# Designing a nanobody against SecB

The target is SecB from Ferrovibrio, a chaperone that keeps proteins unfolded for export. The site combines a loop near its N-terminus, the strand that follows, and a neighboring helical surface.

Target sequence: MTDTANPPPGFNPENAPRFGLNAQYTKDLSFEHPMAPRTFGMNAAPQISVNVGTQAERVNDTMFEVTLRILCEAKHGEETAFVVDLHYAGLFTIANIPPEHIEPLLLVEAPRLLFPFARRIVADATRDGGMPPLMLDPIDFLQQYQRSKQLEAEQKQNQNLA

Starting nanobody: QVQLQESGGGLVQAGGSLRLSCAASGSLSNVLQMTWYRQAPGKQREWVATMFPIGLAYYASSVEGRFTLSRDNAKNTVYLQMNSLKPEDTAVYYCNLPSVSGDYWGQGTQVTVSS

This is the structural model for those sequences.
């Protein structure tokens, strides 16, 4: 089977491809500290879980919004000490790029660019909440993307089983 | 700020090879793409090739299969390997970095291919 889909509007393979960041911004940031002030009396550090997701939405023919969501949850046992939930975004131009390459640019390159800024915001939010600043470890967005594509392929293979 | 400097141009016989370099001052970790353009005398500047950090490379149809992009992150340098050169490849080659506030350009390096 051959796919002969039309190129996106404005696609010209003889013109330079372009991938650029036009703006970046916080869409939403929340910090909750339900154990305060008891957190300051605890002898042990809380357990931290970090969940990072990336979503892309088309805005127009040449622009996409990429949102990096970072959810950090700190717990002592079953009790929530504090939570940070950040939605950090960038507005990106995509022009003259083959359709099959747009997704990796938006889900690997875009979040890679946004992450250092989001990391600082999370650190600042936890510091302002009276806690040691939470410094997120680096994330390999390429590995995350490759993993998601592998799981998608395995799911399609399992659906073909009788 | 980013400054770009091309090197590696010169005179070569048709069928020969050259390797152009584009050295960037500043951090390449913030660079989304690097692009080569060329301009022959009396002609408009034309796109040659583009490389993204993810390893995707794109080439104009006139050079595809003959030119190859590569990157050395340790030296903050992008290379354009030009093989099977033709007299039609004669031009000043420019390195370009797109930016929201305006593109950065190098000064160019002359490539002359004799028949």
């Amino acid at each position: 089977m051959t796919d002969t889909a039309n190129p996106p509007p404005g696609f010209n393979p003889e013109n330079a491809p372009r991938f650029g960041l036009n703006a970046q911004y916080t869409k939403d940031l929340s910090f909750e500290h339900p154990m305060a002030p008891r957190t300051f009396g605890m002898n042990a550090a809380p357990q931290i879980s970090v969940n990072v997701g990336t979503q892309a939405e088309r805005v127009n023919d040449t622009m996409f919004e990429v949102t990096l969501r970072i959810l950090c949850e700190a717990k002592h046992g079953e009790e929530t000490a504090f939570v940070v939930d950040l939605h950090y975004a960038g507005l990106f131009t995509i022009a003259n790029i083959p359709p099959e390459h747009i997704e990796p640019l938006l889900l690997v390159e875009a979040p890679r660019l946004l992450f250092p800024f989001a990391r600082r915001i999370v650190a600042d939010a936890t510091r302002d909440g009276g806690m040691p600043p939470l410094m997120l470890d680096p994330i390999d967005f390429l590995q995350q993307y490759q993993r998601s594509k592998q799981l998608e392929a395995e799911q399609k293979q399992n659906q073909n089983l009788a | 700020q980013v400054q770009l400097q091309e090197s590696g141009g010169g005179l070569v016989q048709a069928g020969g090879s050259l390797r152009l370099s584009c050295a960037a001052s500043g951090s390449l970790s913030n660079v989304l793409q690097m692009t080569w353009y060329r301009q022959a005398p009396g002609k408009q500047r034309e796109w040659v090739a583009t490389m993204f950090p993810i390893g995707l490379a794109y080439y104009a149809s006139s050079v595809e299969g003959r030119f190859t992009l590569s990157r050395d992150n340790a030296k903050n340098t992008v290379y354009l390997q030009m093989n099977s050169l033709k007299p039609e490849d004669t031009a000043v080659y420019y390195c370009n970095l797109p930016s929201v506030s305006g593109d950065y350009w190098g000064q160019g390096t002359q490539v002359t291919v004799s028949s």

Numbering runs sequentially along each chain, without an antibody scheme. All structures and binding effects here are computed, and none is measured.

Initially, the binder's CDR1 lies against the target strand around Phe19, while CDR2 reaches from target Pro17 to the helical stretch between His101 and Glu109. CDR3 meets target Arg18 and Leu21, and framework Trp47 covers the target's N-terminal loop.

## 1. P53S

P53S leaves predicted binding about the same. This CDR2 position trades proline's packing against target Glu109 for a serine hydrogen bond to it, apparently an even exchange. The starting design remains the running best.

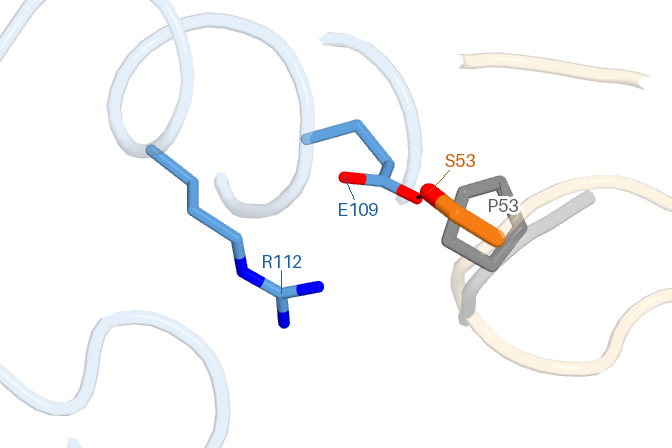
P53S near Glu109 and Arg112, with the old side chain gray, the new one orange and target residues blue. Throughout, dashed lines are the polar contacts of just the one model drawn; a bond that most other predictions lack is treated as absent in the text.

## 2. F52L

With F52L, the nanobody is predicted to bind more tightly. The CDR2 phenylalanine touches target Pro17, Phe19, Ile97 and Leu105, whereas leucine keeps only Phe19 and Ile97.

Its neighbors make up ground: binder Pro53 reaches target Phe19, and Ile54 and Leu56 reach target Leu105, although Ile54 stops packing on Glu109. A smaller hydrophobic side chain may let the whole loop settle better. This becomes the running best.

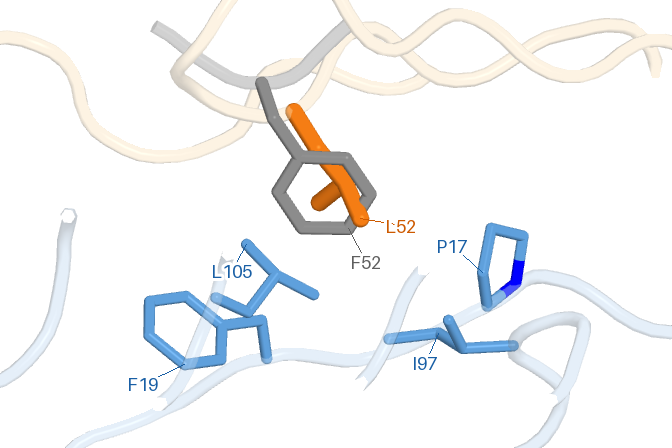
F52L among target Pro17, Phe19, Ile97 and Leu105.

## 3. Y58H

Computed binding holds steady with Y58H. Like the CDR2 tyrosine, histidine packs against target Pro17, Pro98 and His101 and hydrogen-bonds to His101. Another polar ring seems able to do the same job, but it is not carried forward.

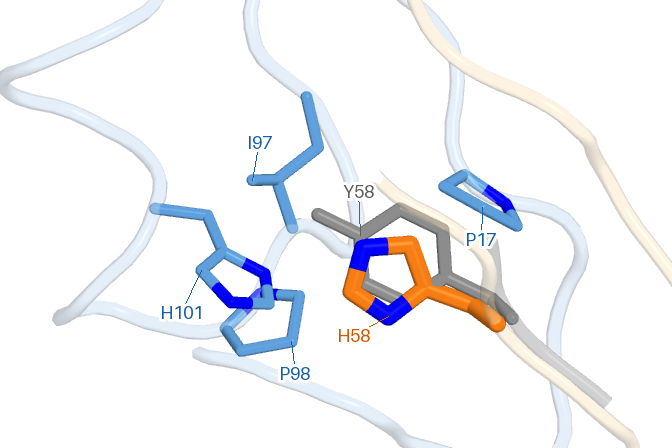
Y58H beside target Pro17, Ile97, Pro98 and His101.

## 4. L56I

Predicted binding is weaker with L56I. The CDR2 leucine spans target His101 and Leu105, but isoleucine reaches only His101, and binder Leu52 loses target Phe19. Branching closer to the backbone probably fits less well in this pose. Leu56 stays.

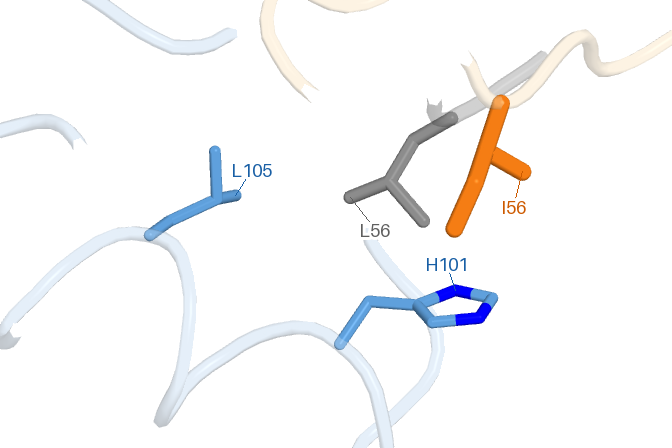
L56I next to target His101 and Leu105.

## 5. Y58I

Y58I is predicted to be tolerated, with no clear gain. Isoleucine still packs on target Pro17 and Pro98 but gives up both the packing and the hydrogen bond to His101. The contacts do not explain why this costs so little. The running best keeps Tyr58.

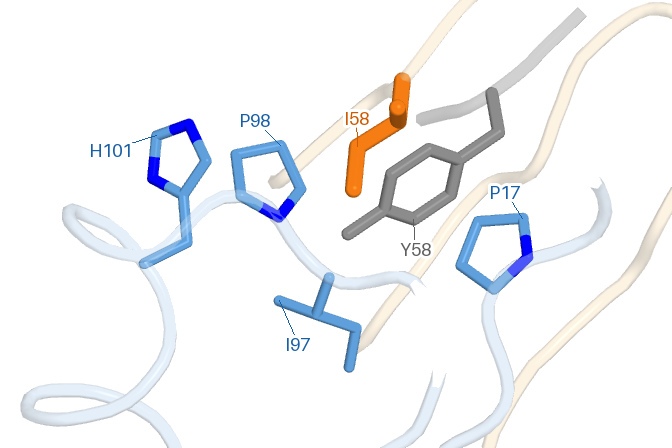
Y58I with target Pro17, Ile97, Pro98 and His101.

## 6. P53G + G55R + L56I

Together, these replacements leave computed binding essentially unchanged. The pose shifts: Gly53 only grazes the target, Arg55 finds target Leu142, and Ile56 now reaches His101, Pro104 and Leu105. Meanwhile, binder Trp47 loses much of the target's N-terminal loop.

Recovering Leu105 may be why isoleucine is acceptable in this setting, though the effects cannot be separated. None of the set is kept.

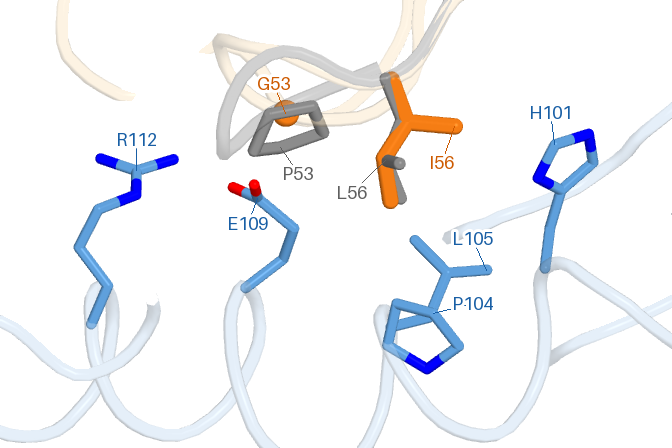
L56I and P53G near target His101, Pro104, Leu105, Glu109 and Arg112, with the old binder superposed on the new pose.

## 7. D103Y

D103Y is predicted to be damaging. The CDR3 aspartate forms a salt bridge with target Arg18, while tyrosine finds no stable partner. Binder Pro98 also loses Arg18. Removing the charge pair is the likely cost, and Asp103 stays.

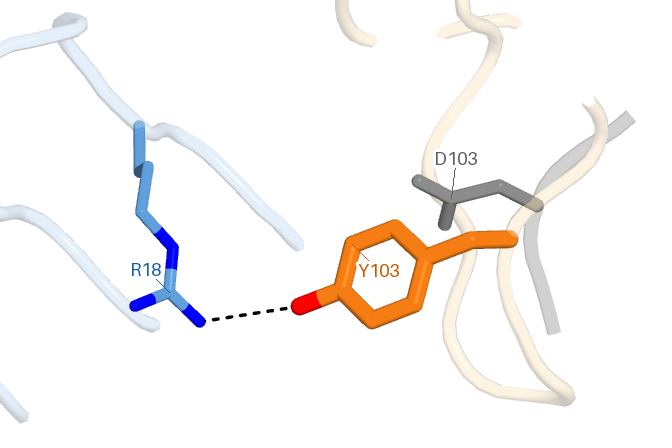
D103Y near target Arg18.

## 8. S29A + P53G + I54L

Computed binding goes up with this combination. In CDR2, Ile54 packs on target Pro104 and Leu105, and Leu54 extends that coverage to Val108 and Glu109. Gly53 gives up proline's packing on target Phe19 and Glu109, while CDR1 position 29 has no lasting contact before or after. Binder Leu32 also gains target Phe92.

Leucine's broader fit along the helix, perhaps helped by a flexible glycine next door, is a plausible cause, but no replacement is isolated. All three enter the running best.

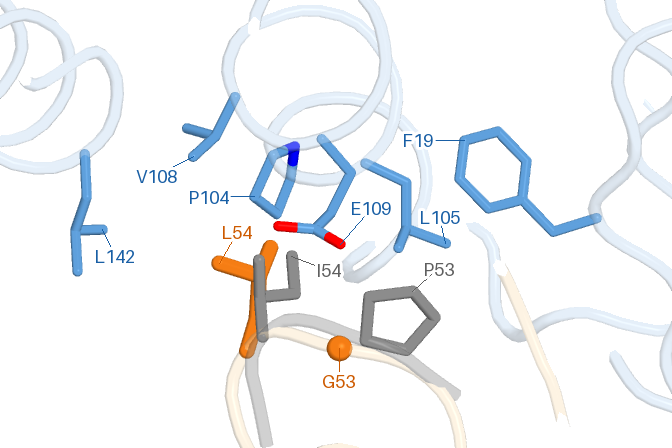
I54L and P53G with target Phe19, Pro104, Leu105, Val108, Glu109 and Leu142.

## 9. L56A

The L56A variant is predicted to bind far more weakly. Alanine scarcely reaches target His101 and misses Leu105, which binder Leu54 loses too. A methyl group seems too small to support the loop against this helix. The running best is unchanged.

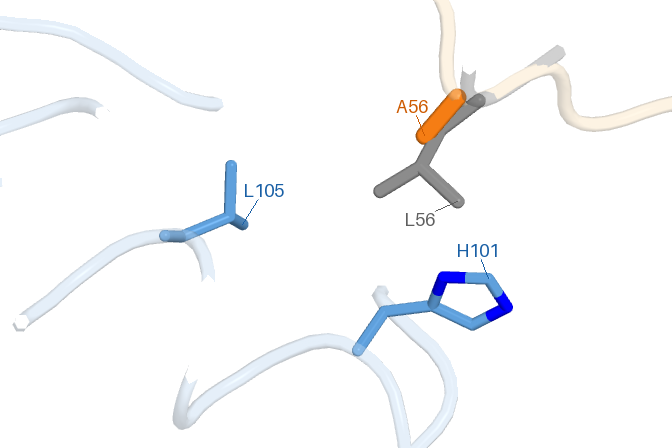
L56A facing target His101 and Leu105.

## 10. P98Q

P98Q is predicted to be advantageous. The CDR3 proline packs on target Arg18, whereas glutamine merely brushes Phe19. The gains lie elsewhere: binder Val100 picks up target Leu113 and Phe117, and Leu32 picks up target Leu21. Losses include binder Gln33's hydrogen bond to the target Pro17 backbone.

Removing proline may free CDR3 to settle on this hydrophobic patch. The variant becomes the running best.

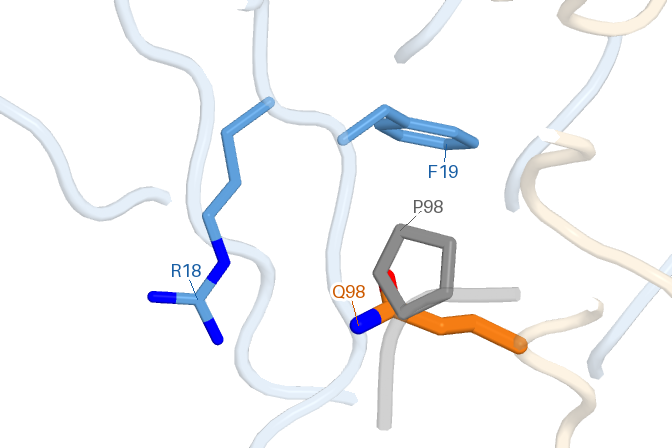
P98Q near target Arg18 and Phe19.

## 11. Y58I

On the current running best, Y58I makes predicted binding much weaker. Tyr58 now packs on target Phe11 as well as Pro17, Pro98 and His101. Isoleucine adds Ile97 but loses Phe11 and the His101 hydrogen bond. The pose moves, and binder Leu54 comes away from target Pro104 and Leu105.

The same replacement is neutral in variant 5, so the intervening changes seem to have made the interface more dependent on tyrosine. Tyr58 is retained.

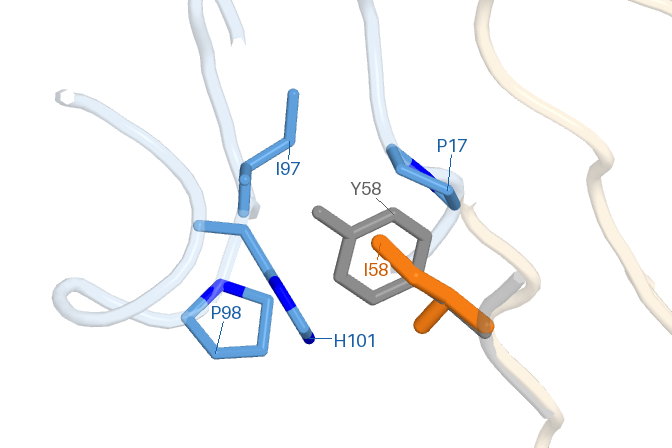
Y58I near target Pro17, Ile97, Pro98 and His101, with the old binder superposed on the new pose.

## 12. L32V + L56R + Y58L

Computed binding goes down for this variant. In CDR1, the shorter Val32 keeps target Phe19, Gly20 and Leu113 but misses Leu21 and Phe92. Arg56 hydrogen-bonds to target His101 and touches Pro104 while losing Leu105. Leu58 lacks tyrosine's hydrogen bond and its contact with target Phe11.

The pose also shifts. Lost hydrophobic packing may outweigh the new polar contacts, though no single replacement can be blamed. The set is dropped.

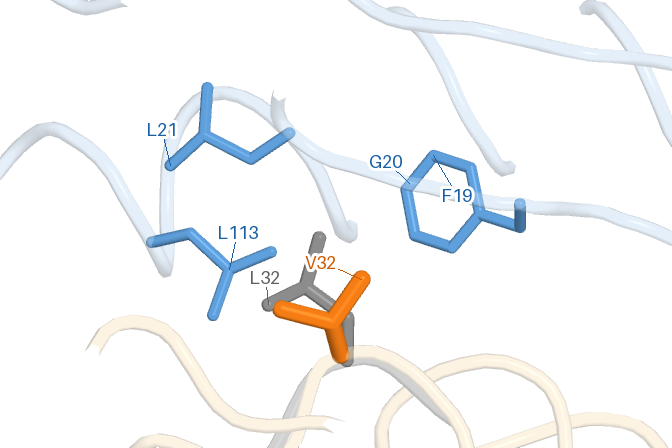
L32V by target Phe19, Gly20, Leu21 and Leu113, with the old binder superposed on the new pose.

## 13. V31F + L54V + L56N

This trio is predicted to bind much more weakly. CDR1 position 31 remains peripheral despite its new ring. Val54 keeps only target Glu109, losing Pro104, Leu105 and Val108, and Asn56 exchanges leucine's packing for a hydrogen bond to target His101.

Together, the shorter and more polar side chains probably leave too much of the helix uncovered. None is carried forward.

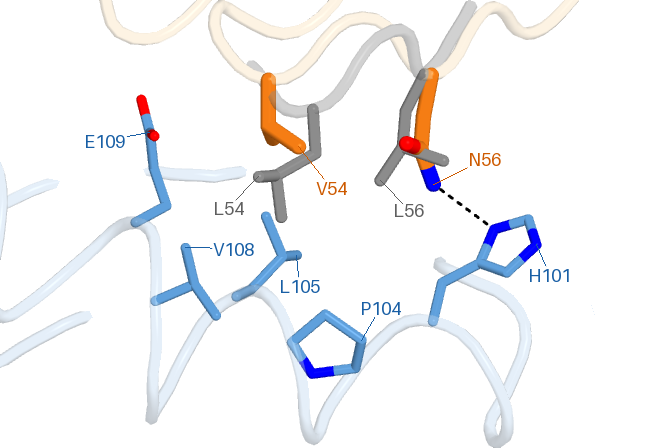
L54V and L56N along target His101, Pro104, Leu105, Val108 and Glu109.

## 14. L56F

Predicted binding is about level with L56F. Phenylalanine preserves the packing on target His101 and Leu105 and adds Pro104. There appears to be room for a ring, but no reward for the extra bulk, so Leu56 stays.

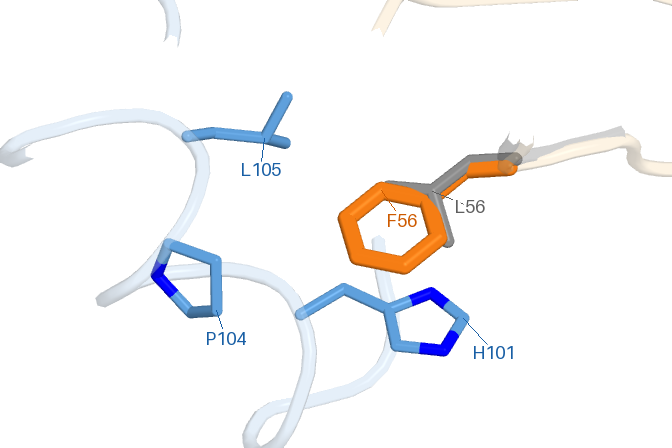
L56F against target His101, Pro104 and Leu105.

## 15. Q33L

Computed binding drops sharply with Q33L. The CDR1 glutamine hydrogen-bonds to the backbone of target Phe19. Leucine packs on Pro17, Arg18 and Phe19 but cannot supply that bond.

The pose shifts, binder Leu32 loses target Gly20 and Leu21, and Ala29 loses its backbone hydrogen bond to target Arg112. New polar contacts from binder Gln98 and Asp103 do not compensate. Glutamine probably holds CDR1 in place along the strand, and it is kept.

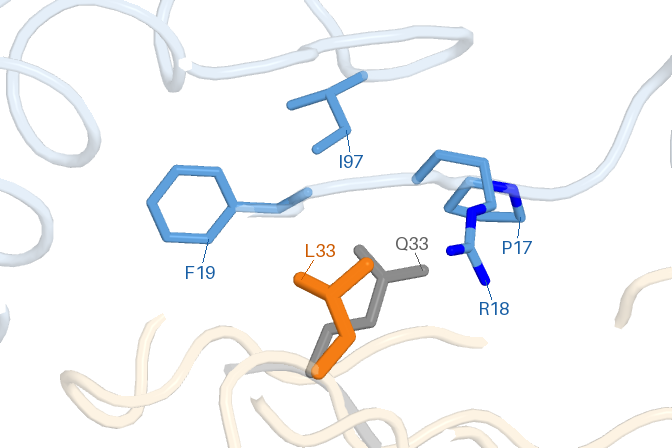
Q33L near target Pro17, Arg18, Phe19 and Ile97, with the old binder superposed on the new pose.

## 16. A29F + L32I + L52F

Predicted binding is far weaker with these replacements. Phe29 keeps the backbone hydrogen bond to target Arg112, but Ile32 loses target Gly20, Leu21 and Phe92. Phe52 adds target Pro17 and Ile97 to leucine's Phe19 and Leu105, while binder Gln33 loses its hydrogen bond.

Disturbed CDR1 packing is a plausible cause, and variant 2 also argues against Phe52, but their shares are unknown. The running best stands.

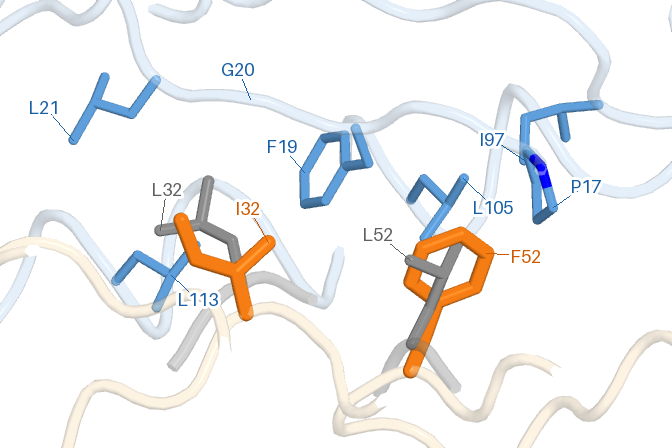
L32I and L52F among target Pro17, Phe19, Gly20, Leu21, Ile97, Leu105 and Leu113.

## What this target favors

The best design overall is variant 10, carrying S29A + F52L + P53G + I54L + P98Q. It is predicted to bind far more tightly than the start, with a confidently modelled interface.

Final nanobody: QVQLQESGGGLVQAGGSLRLSCAASGSLANVLQMTWYRQAPGKQREWVATMLGLGLAYYASSVEGRFTLSRDNAKNTVYLQMNSLKPEDTAVYYCNLQSVSGDYWGQGTQVTVSS

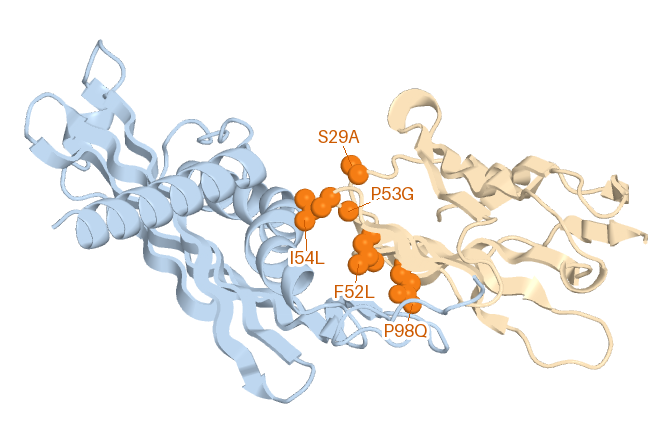
The final complex, with the target pale blue, the binder pale orange and side chains that differ from the start as orange spheres.

The predictions favor well-fitted hydrophobic side chains in two areas. Binder Leu32 and Val100 cover the patch around target Leu21 and Leu113, while Leu52, Leu54 and Leu56 gather around target Leu105. Position 56 also accepts phenylalanine, and position 98 does better with glutamine than proline.

They also favor specific polar partners: Gln33 for the target's Phe19 backbone and Tyr58 for target His101. Asp103 beats tyrosine where tested, although its salt bridge is not a steady feature of the final interface. Framework Trp47 and Ser61 hold the target's N-terminal loop, but neither is varied.

The models argue against small or polar residues at 56, leucine at 33, and isoleucine at 58 in the final setting. Phenylalanine at 52 also fares worse than leucine. Valine or isoleucine at 32 and valine at 54 look unfavorable too, though that evidence comes only from combined replacements.